Redesigning a nanobody against an MPN domain

A glutamate on a loop of the target, an MPN domain-containing protein from Rhodospirillales, offers a negative charge beside a helix that a nanobody lies against. All structures and effects described here are computed predictions, not measurements.

Target sequence: MTAGPPIRLTRAVLGAVCAHARAALPAECCGLLLGPAGAPVLADEAVASANLAPAGGLDAFEIDTALHLALQRRARDAGRRILGLYHSHPGGLPIPSARDRAGAWDHGLVWLIVGDGGIVRAWRPGVHGFTEAAVEVDP

Starting nanobody: QVQLQESGGGLVQAGGSLRLSCAVSGITVSRLRMYWYRQAPGKQRELVAIILTSGSTLYADSAKGRFTISRDNTKNTVYLQMDNLKPEDTAVYYCNAFNSGNRYWGQGTQVTVSS

Modelled complex:
């Protein structure tokens, strides 16, 4: 059992994240997770992003900044939050890479990582690196 | 090593202006996508403004028309000019940089707008 509260997802979100990871192969996919403001965390919407990371790295992702701004506005207007992000590791493990660890600056966001075979694990960045969170799937 | 250092925050009355600076060392600022974020007490961090490597800019609706992001390559510095400030702009402002999958944060600078 991991430390900290679990990350709850709807089945639709889990399905959408995994489908995006498959469709993007062999590239990394990425996107944003949205849900109601407040606790507990429940991701009930996944929004796919184009991966704007430059060519030359299959282990890098960058969320489309115009999409990010649009979702920031929509979430605020609807009383919702951007809860976190997801990305995939094609052919790899669903664990944070060295690049993920180096770049994790917003400790309030949750991360879903999709590994080989569609295996999804959730992570919370903190001062001492990432801590795994259990994933709970709602109907 | 890449470092970002924000400055220029402070206390200002509503309607006033401030200019924030983000001094960059360890990498040439023209090779970076540069972002300003802010976080008010008890609120989620939000994206405010972006300047791309091309020099193109994007703004959150809350900043559009009042804030201007710019870059000075000779000083290796990115700025956020904030005009017509409102109490709702009170927050810690952070600069952030992105280069080829690496992200870097500054430590933040406090902006307080009194009514």
């Amino acid at each position: 059992m991991t430390a900290g509260p679990p990350i709850r997802l709807t089945r639709a979100v889990l399905g959408a994240v995994c489908a995006h990871a498959r469709a993007a192969l062999p590239a990394e996919c990425c996107g944003l997770l949205l849900g109601p403001a407040g606790a507990p965390v429940l991701a009930d919407e996944a929004v796919a992003s184009a991966n704007l990371a430059p060519a030359g790295g299959l282990d890098a992702f960058e969320i489309d900044t115009a999409l990010h701004l649009a979702l920031q506005r929509r979430a605020r207007d609807a009383g919702r939050r951007i809860l976190g992000l997801y990305h995939s590791h094609p052919g790899g493990l669903p664990i944070p890479s060295a690049r993920d660890r180096a770049g994790a600056w917003d400790h309030g966001l949750v991360w879903l990582i999709v590994g080989d075979g569609g295996i999804v694990r959730a992570w919370r960045p903190g001062v001492h690196g990432f801590t795994e969170a259990a994933v709970e799937v709602d109907p | 090593q890449v470092q970002l250092q924000e400055s220029g925050g402070g206390l200002v009355q509503a309607g006033g202006s401030l200019r924030l600076s983000c001094a960059v060392s360890g990498i040439t600022v023209s090779r970076l996508r540069m972002y300003w974020y802010r976080q008010a007490p008890g609120k989620q961090r939000e994206l405010v403004a972006i300047i791309l490597t091309s020099g193109s800019t994007l703004y959150a609706d809350s900043a559009k028309g009042r804030f201007t992001i710019s870059r000075d390559n000779t000083k290796n510095t990115v700025y956020l000019q904030m005009d017509n400030l409102k109490p709702e702009d009170t927050a810690v402002y952070y600069c952030n940089a992105f280069n080829s999958g690496n992200r870097y944060w500054g430590q933040g600078t406090q902006v307080t707008v009194s009514s």

Numbering is sequential along each chain, with no antibody scheme. That glutamate is target E62, and the helix carries target T65, H68 and L69. Mutations are always in the binder. Each mutant is made from, and compared with, the template: the best design so far.

1. Q: Binder F98 packs on target P54 and E62, while its CDR3 neighbors N96 and S100 graze the target. Do N96->D, F98->V and S100->D make a better binder? A: No, a poorer one is predicted, and the template stays. No reliable pose emerges. Added acids near target E62 may be unwelcome, but the mutations are not separated.

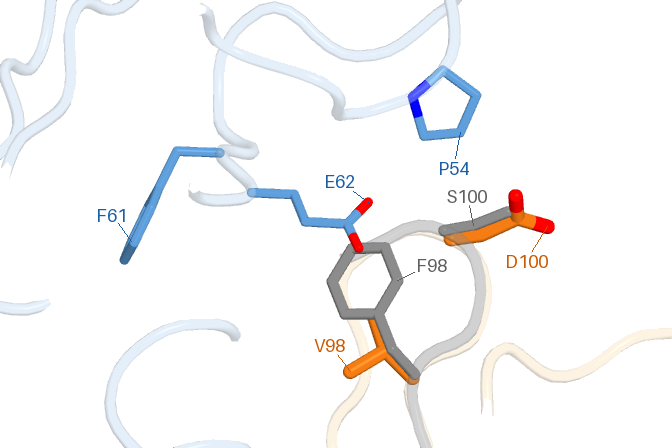
F98->V and S100->D on the template's pose near target P54, F61 and E62, with old side chains gray, new ones orange and target residues blue. Here and below, any dashes link polar atoms that lie close in one sampled model; a bond that most other predictions lack is treated as absent in the text.

2. Q: In CDR1, R33 forms a salt bridge with target E62, and Y35 hydrogen-bonds to it. Which way do R33->I, Y35->Q and S100->Q shift affinity? A: Downward, by prediction. The mutant's placement is uncertain. Isoleucine cannot pair with a carboxylate, which may contribute.

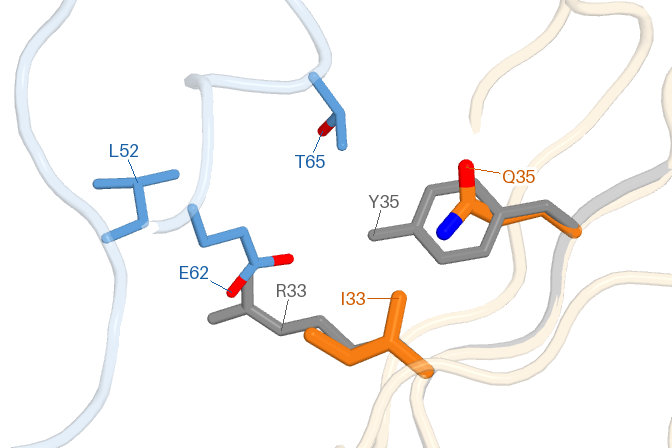
R33->I and Y35->Q on the template's pose near target E62 and T65.

3. Q: G101 in CDR3 brushes target A60 and R99. Would G101->E make the complex more or less stable? A: Less stable, as modelled, with no dependable pose. Glutamate might seem to suit target R99, and the contacts leave the drop unexplained.

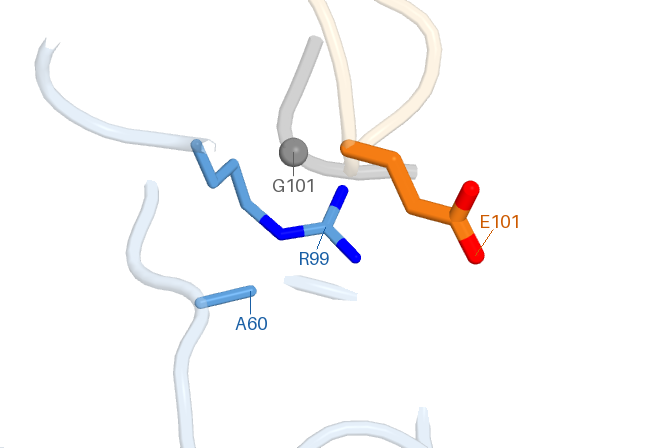
G101->E on the template's pose beside target A60 and R99.

4. Q: In CDR2, L58 rests on target T65 and Y59 skims target L69. Do L58->G, Y59->E and F98->R improve the binder? A: No, binding is predicted to weaken. The docking is unresolved. Glycine removes a packing side chain, one possible cause among several.

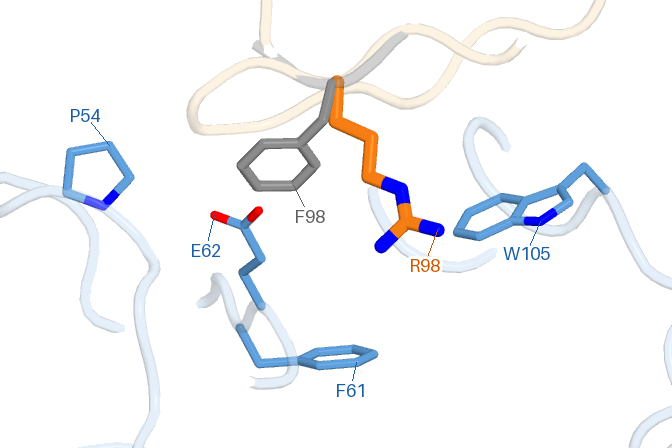
F98->R on the template's pose near target P54, E62 and W105.

5. Q: R33 and Y35 both hold target E62. Where do R33->T and Y35->F move affinity? A: Predicted affinity falls, and no convincing pose remains. Removing both the charge and the phenolic hydroxyl probably leaves that glutamate short of partners.

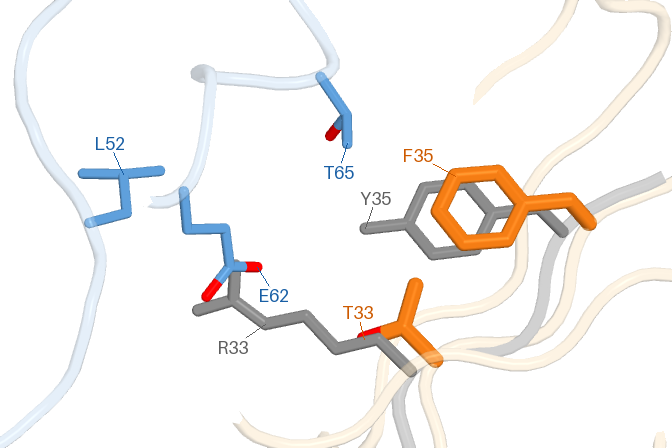
R33->T and Y35->F near target E62 and T65.

6. Q: Y35 and L58 both lean on target T65, and G101 sits near target R99. How stable is the complex with Y35->N, L58->T and G101->W? A: It is expected to be less stable. The pose is unreliable. Shorter side chains may leave target T65 poorly covered.

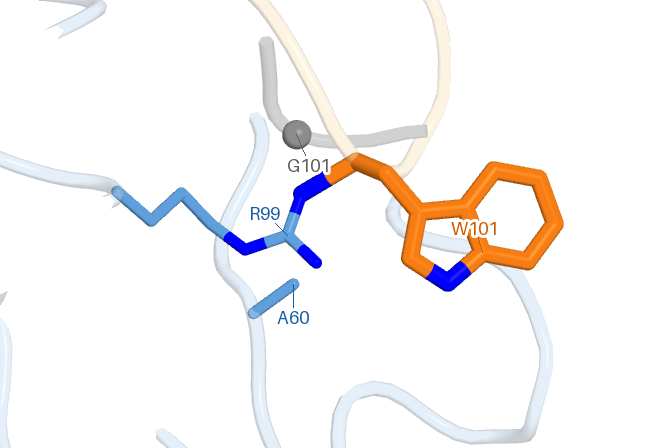
G101->W beside target A60 and R99.

7. Q: R33 pairs with target E62, L58 meets target T65, and R103 in CDR3 lies on target W105. Is the mutant with R33->I, L58->V and R103->N a better binder? A: No, it is predicted to be poorer, and cannot be placed with confidence. Losing the charge at 33 is again a suspect, though never tested alone. The starting design remains the template.

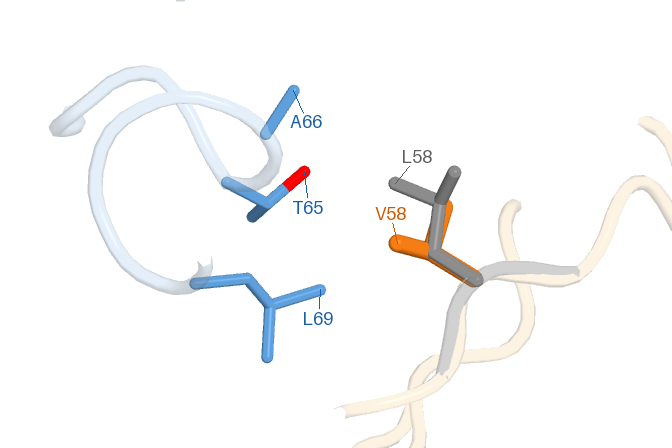
L58->V on the template's pose near target T65, A66 and L69.

8. Q: G101 has only glancing contact with target A60 and R99. In which direction does G101->Y shift affinity? A: Neither; predicted affinity is about unchanged, so the template stays. Tyrosine packs on both residues, and its backbone hydrogen-bonds to target R99. Binder S100 settles on target P54, but binder Y35 stops packing on target T65. Gains and losses may cancel, and bulk alone seems not to explain the G101->E result.

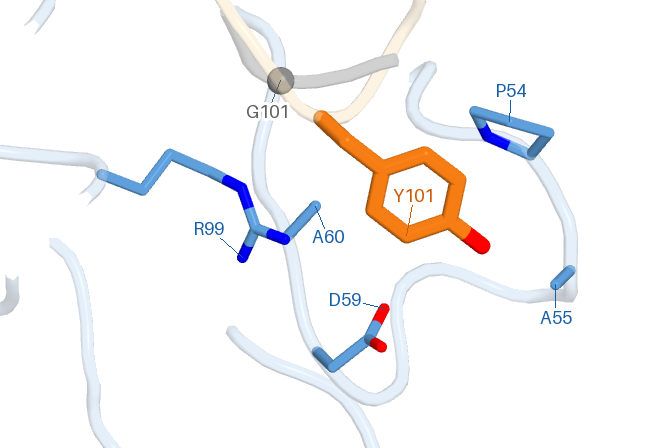
G101->Y near target P54, A60 and R99.

9. Q: R103 packs on target W105. Would R103->K stabilize or destabilize the complex? A: The complex is predicted to be more stable, and this mutant becomes the template. Lysine packs on target G103 instead, and binder L58 gains contact with target L69. A slimmer side chain of the same charge may let the binder seat better.

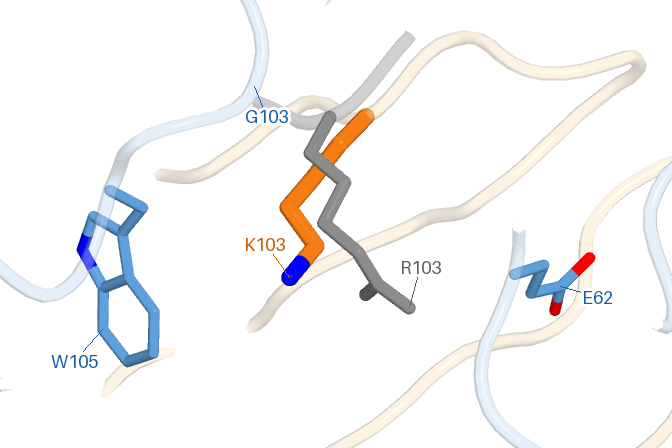
R103->K near target E62, G103 and W105.

10. Q: S100 lightly touches target P54 and R99. Does S100->V give a better binder? A: No, a far poorer one is predicted, with no trustworthy pose. The mutation is not kept. A greasy, beta-branched residue may suit this loop badly, although the contacts cannot confirm that.

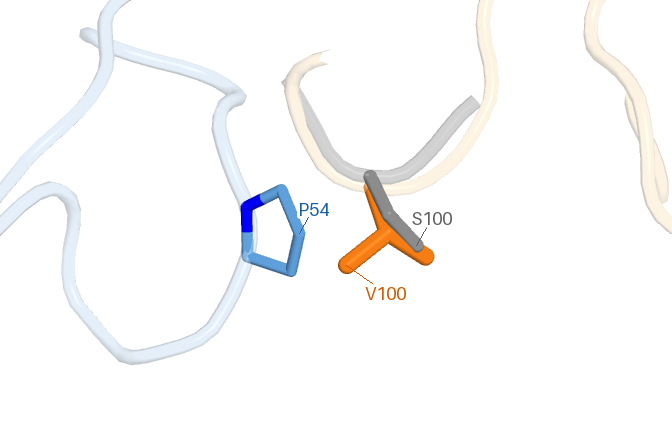
S100->V beside target P54.

11. Q: In CDR2, I50 packs on target T65 and L69, and binder L52 grazes target T65. F98 lies against target E62. Which way do I50->S, L52->Q and F98->K move affinity? A: Upward, by prediction, and all three enter the template. The new residues make only faint contact, S50 and Q52 with target T65 and K98 with target E62. Binder N96 loses target W105, and binder N102 loses its hydrogen bond to target R99. These contacts do not explain the gain, though lysine may complement the nearby acid.

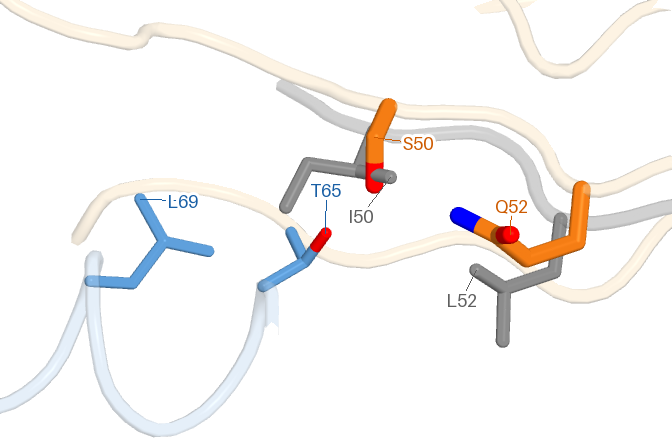
I50->S and L52->Q near target T65 and L69.

12. Q: Q52 skims target T65, and S100 now packs on target P54. What do Q52->N and S100->Q do to stability? A: The modelled complex is about equally stable, so neither is kept. N52 has no steady contact, Q100 still meets target P54, and binder Y35 loses its hydrogen bond to target E62. That bond may be dispensable here.

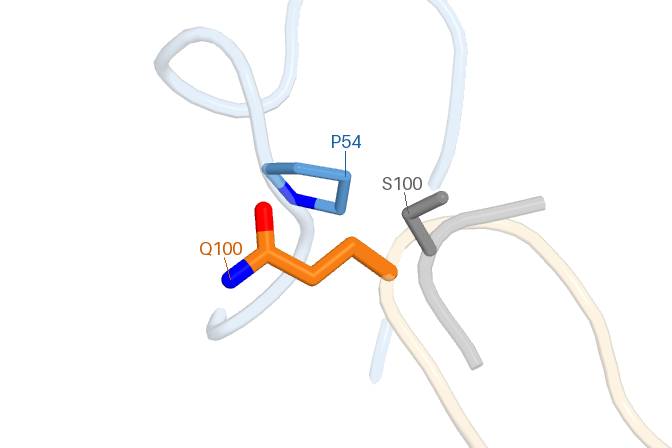
S100->Q beside target P54.

13. Q: R33 bridges to target E62, and S100 rests on target P54. Do R33->K and S100->N improve the binder? A: Yes, it is predicted to bind better, and both are carried forward. K33 keeps the salt bridge, while the N100 backbone and binder N102 hydrogen-bond to target R99. Binder K103 bonds to the backbone of target F61, and binder K98 packs on target E62, although binder Y35 loses its bond there. A better-anchored CDR3 is a plausible reason, but neither mutation can claim sole credit.

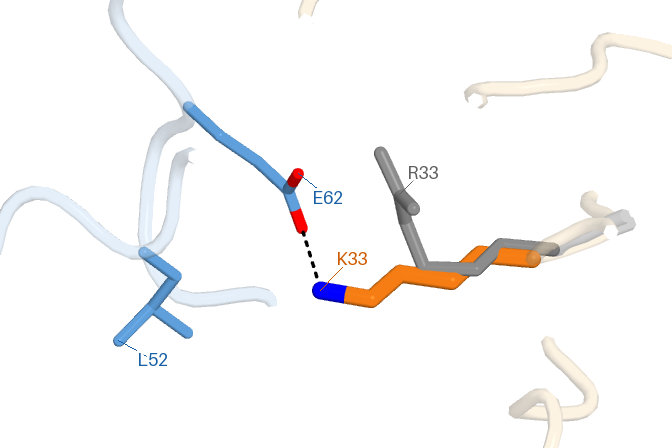
R33->K near target L52 and E62.

14. Q: L58 packs on target T65 and A66, the G101 backbone bonds to target R99, and K103 bonds to target F61. Where do L58->I, G101->M and K103->V send affinity? A: Sharply downward in the prediction, so the template stands. I58 trades target A66 for L69, and M101 keeps the backbone bond. V103 still touches target G103 but cannot replace lysine's hydrogen bond, and binder N102 loses its bond to target R99. Those polar losses may account for the drop.

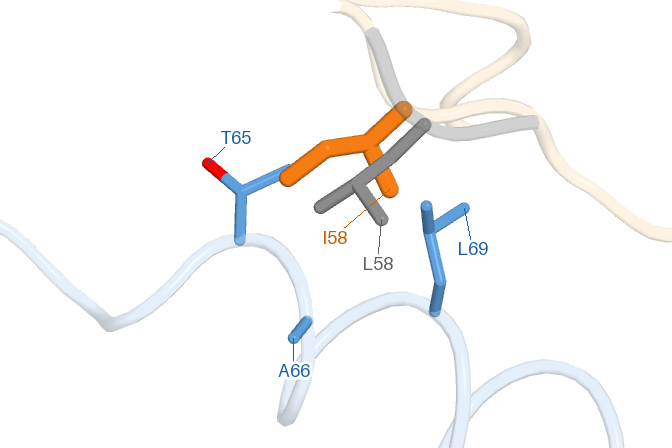
L58->I near target T65, A66 and L69.

15. Q: L58 lies on the target helix, and the N100 backbone bonds to target R99. Is the complex more or less stable with L58->W and N100->H? A: Much less stable, as computed, and neither is kept. No credible pose is found. Either ring might crowd its surroundings.

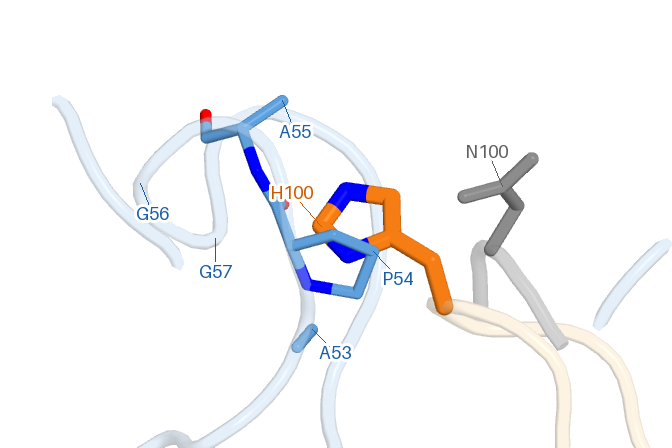
N100->H on the template's pose beside target A53 to G57.

16. Q: Y35 now hydrogen-bonds to and packs on target T65, Y59 brushes target L69, and K98 packs on target E62. Do Y35->Q, Y59->M and K98->H make a better binder? A: Yes, a better one is predicted, and it becomes the template. Q35 keeps the hydrogen bond, while M59 and H98 touch their partners only lightly. Binder K33 gains a bond to target T65, perhaps using room freed by the tyrosine. Y35->Q also appeared in mutant 2, so its companions evidently matter.

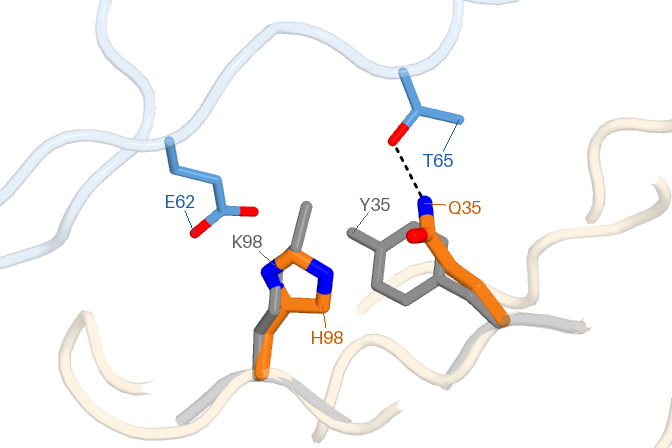
Y35->Q and K98->H near target E62 and T65.

17. Q: Q35 hydrogen-bonds to target T65. Which way does Q35->A shift affinity? A: Predicted affinity drops, and glutamine stays. Alanine makes no steady contact. Binder N100 gains packing on target P54, but binder E46 loses its salt bridge with target R76. The missing hydrogen bond probably helped to position the binder.

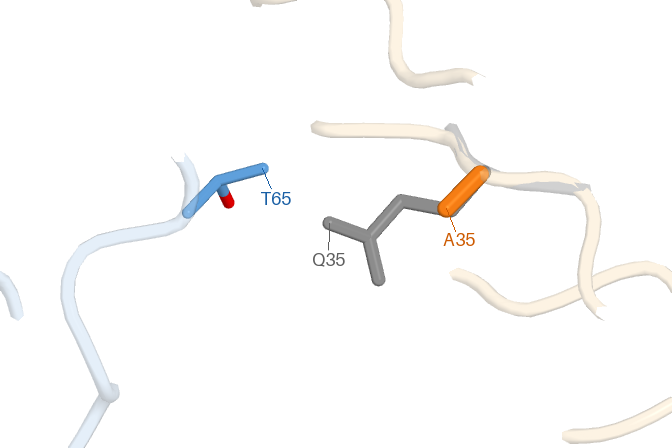
Q35->A beside target T65.

The best design is mutant 16, which has a confidently modelled interface and is predicted to bind far better than the start. It carries R33->K, Y35->Q, I50->S, L52->Q, Y59->M, F98->H, S100->N and R103->K.

Final sequence: QVQLQESGGGLVQAGGSLRLSCAVSGITVSRLKMQWYRQAPGKQRELVASIQTSGSTLMADSAKGRFTISRDNTKNTVYLQMDNLKPEDTAVYYCNAHNNGNKYWGQGTQVTVSS

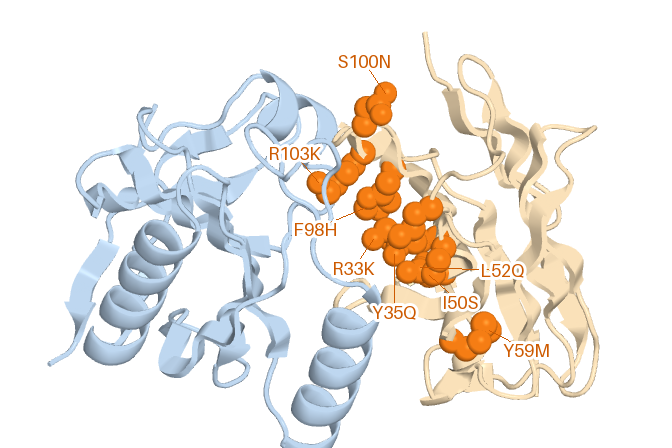
The final complex, with the target pale blue, the binder pale orange and side chains that differ from the start as orange spheres.

The predictions favor a positive charge at binder position 33 for target E62, and a polar side chain at 35 that reaches target T65. They favor leucine at 58 against the helix, although every replacement came with other mutations. In CDR3, they favor lysine at 103 near target F61, and asparagines at 100 and 102 beside target R99.

The binder's framework, never mutated, supplies the rest. Y37 and L47 pack on the helix, E46 and D61 pair with target R76 and R73, and Q44 bonds to the backbone of target I82. Binder R45 rests on target D106, and binder W105 on target W105.

The predictions argue against alanine at binder position 35, valine at 100 and glutamate at 101, each tested alone, and more tentatively against an uncharged residue at 33.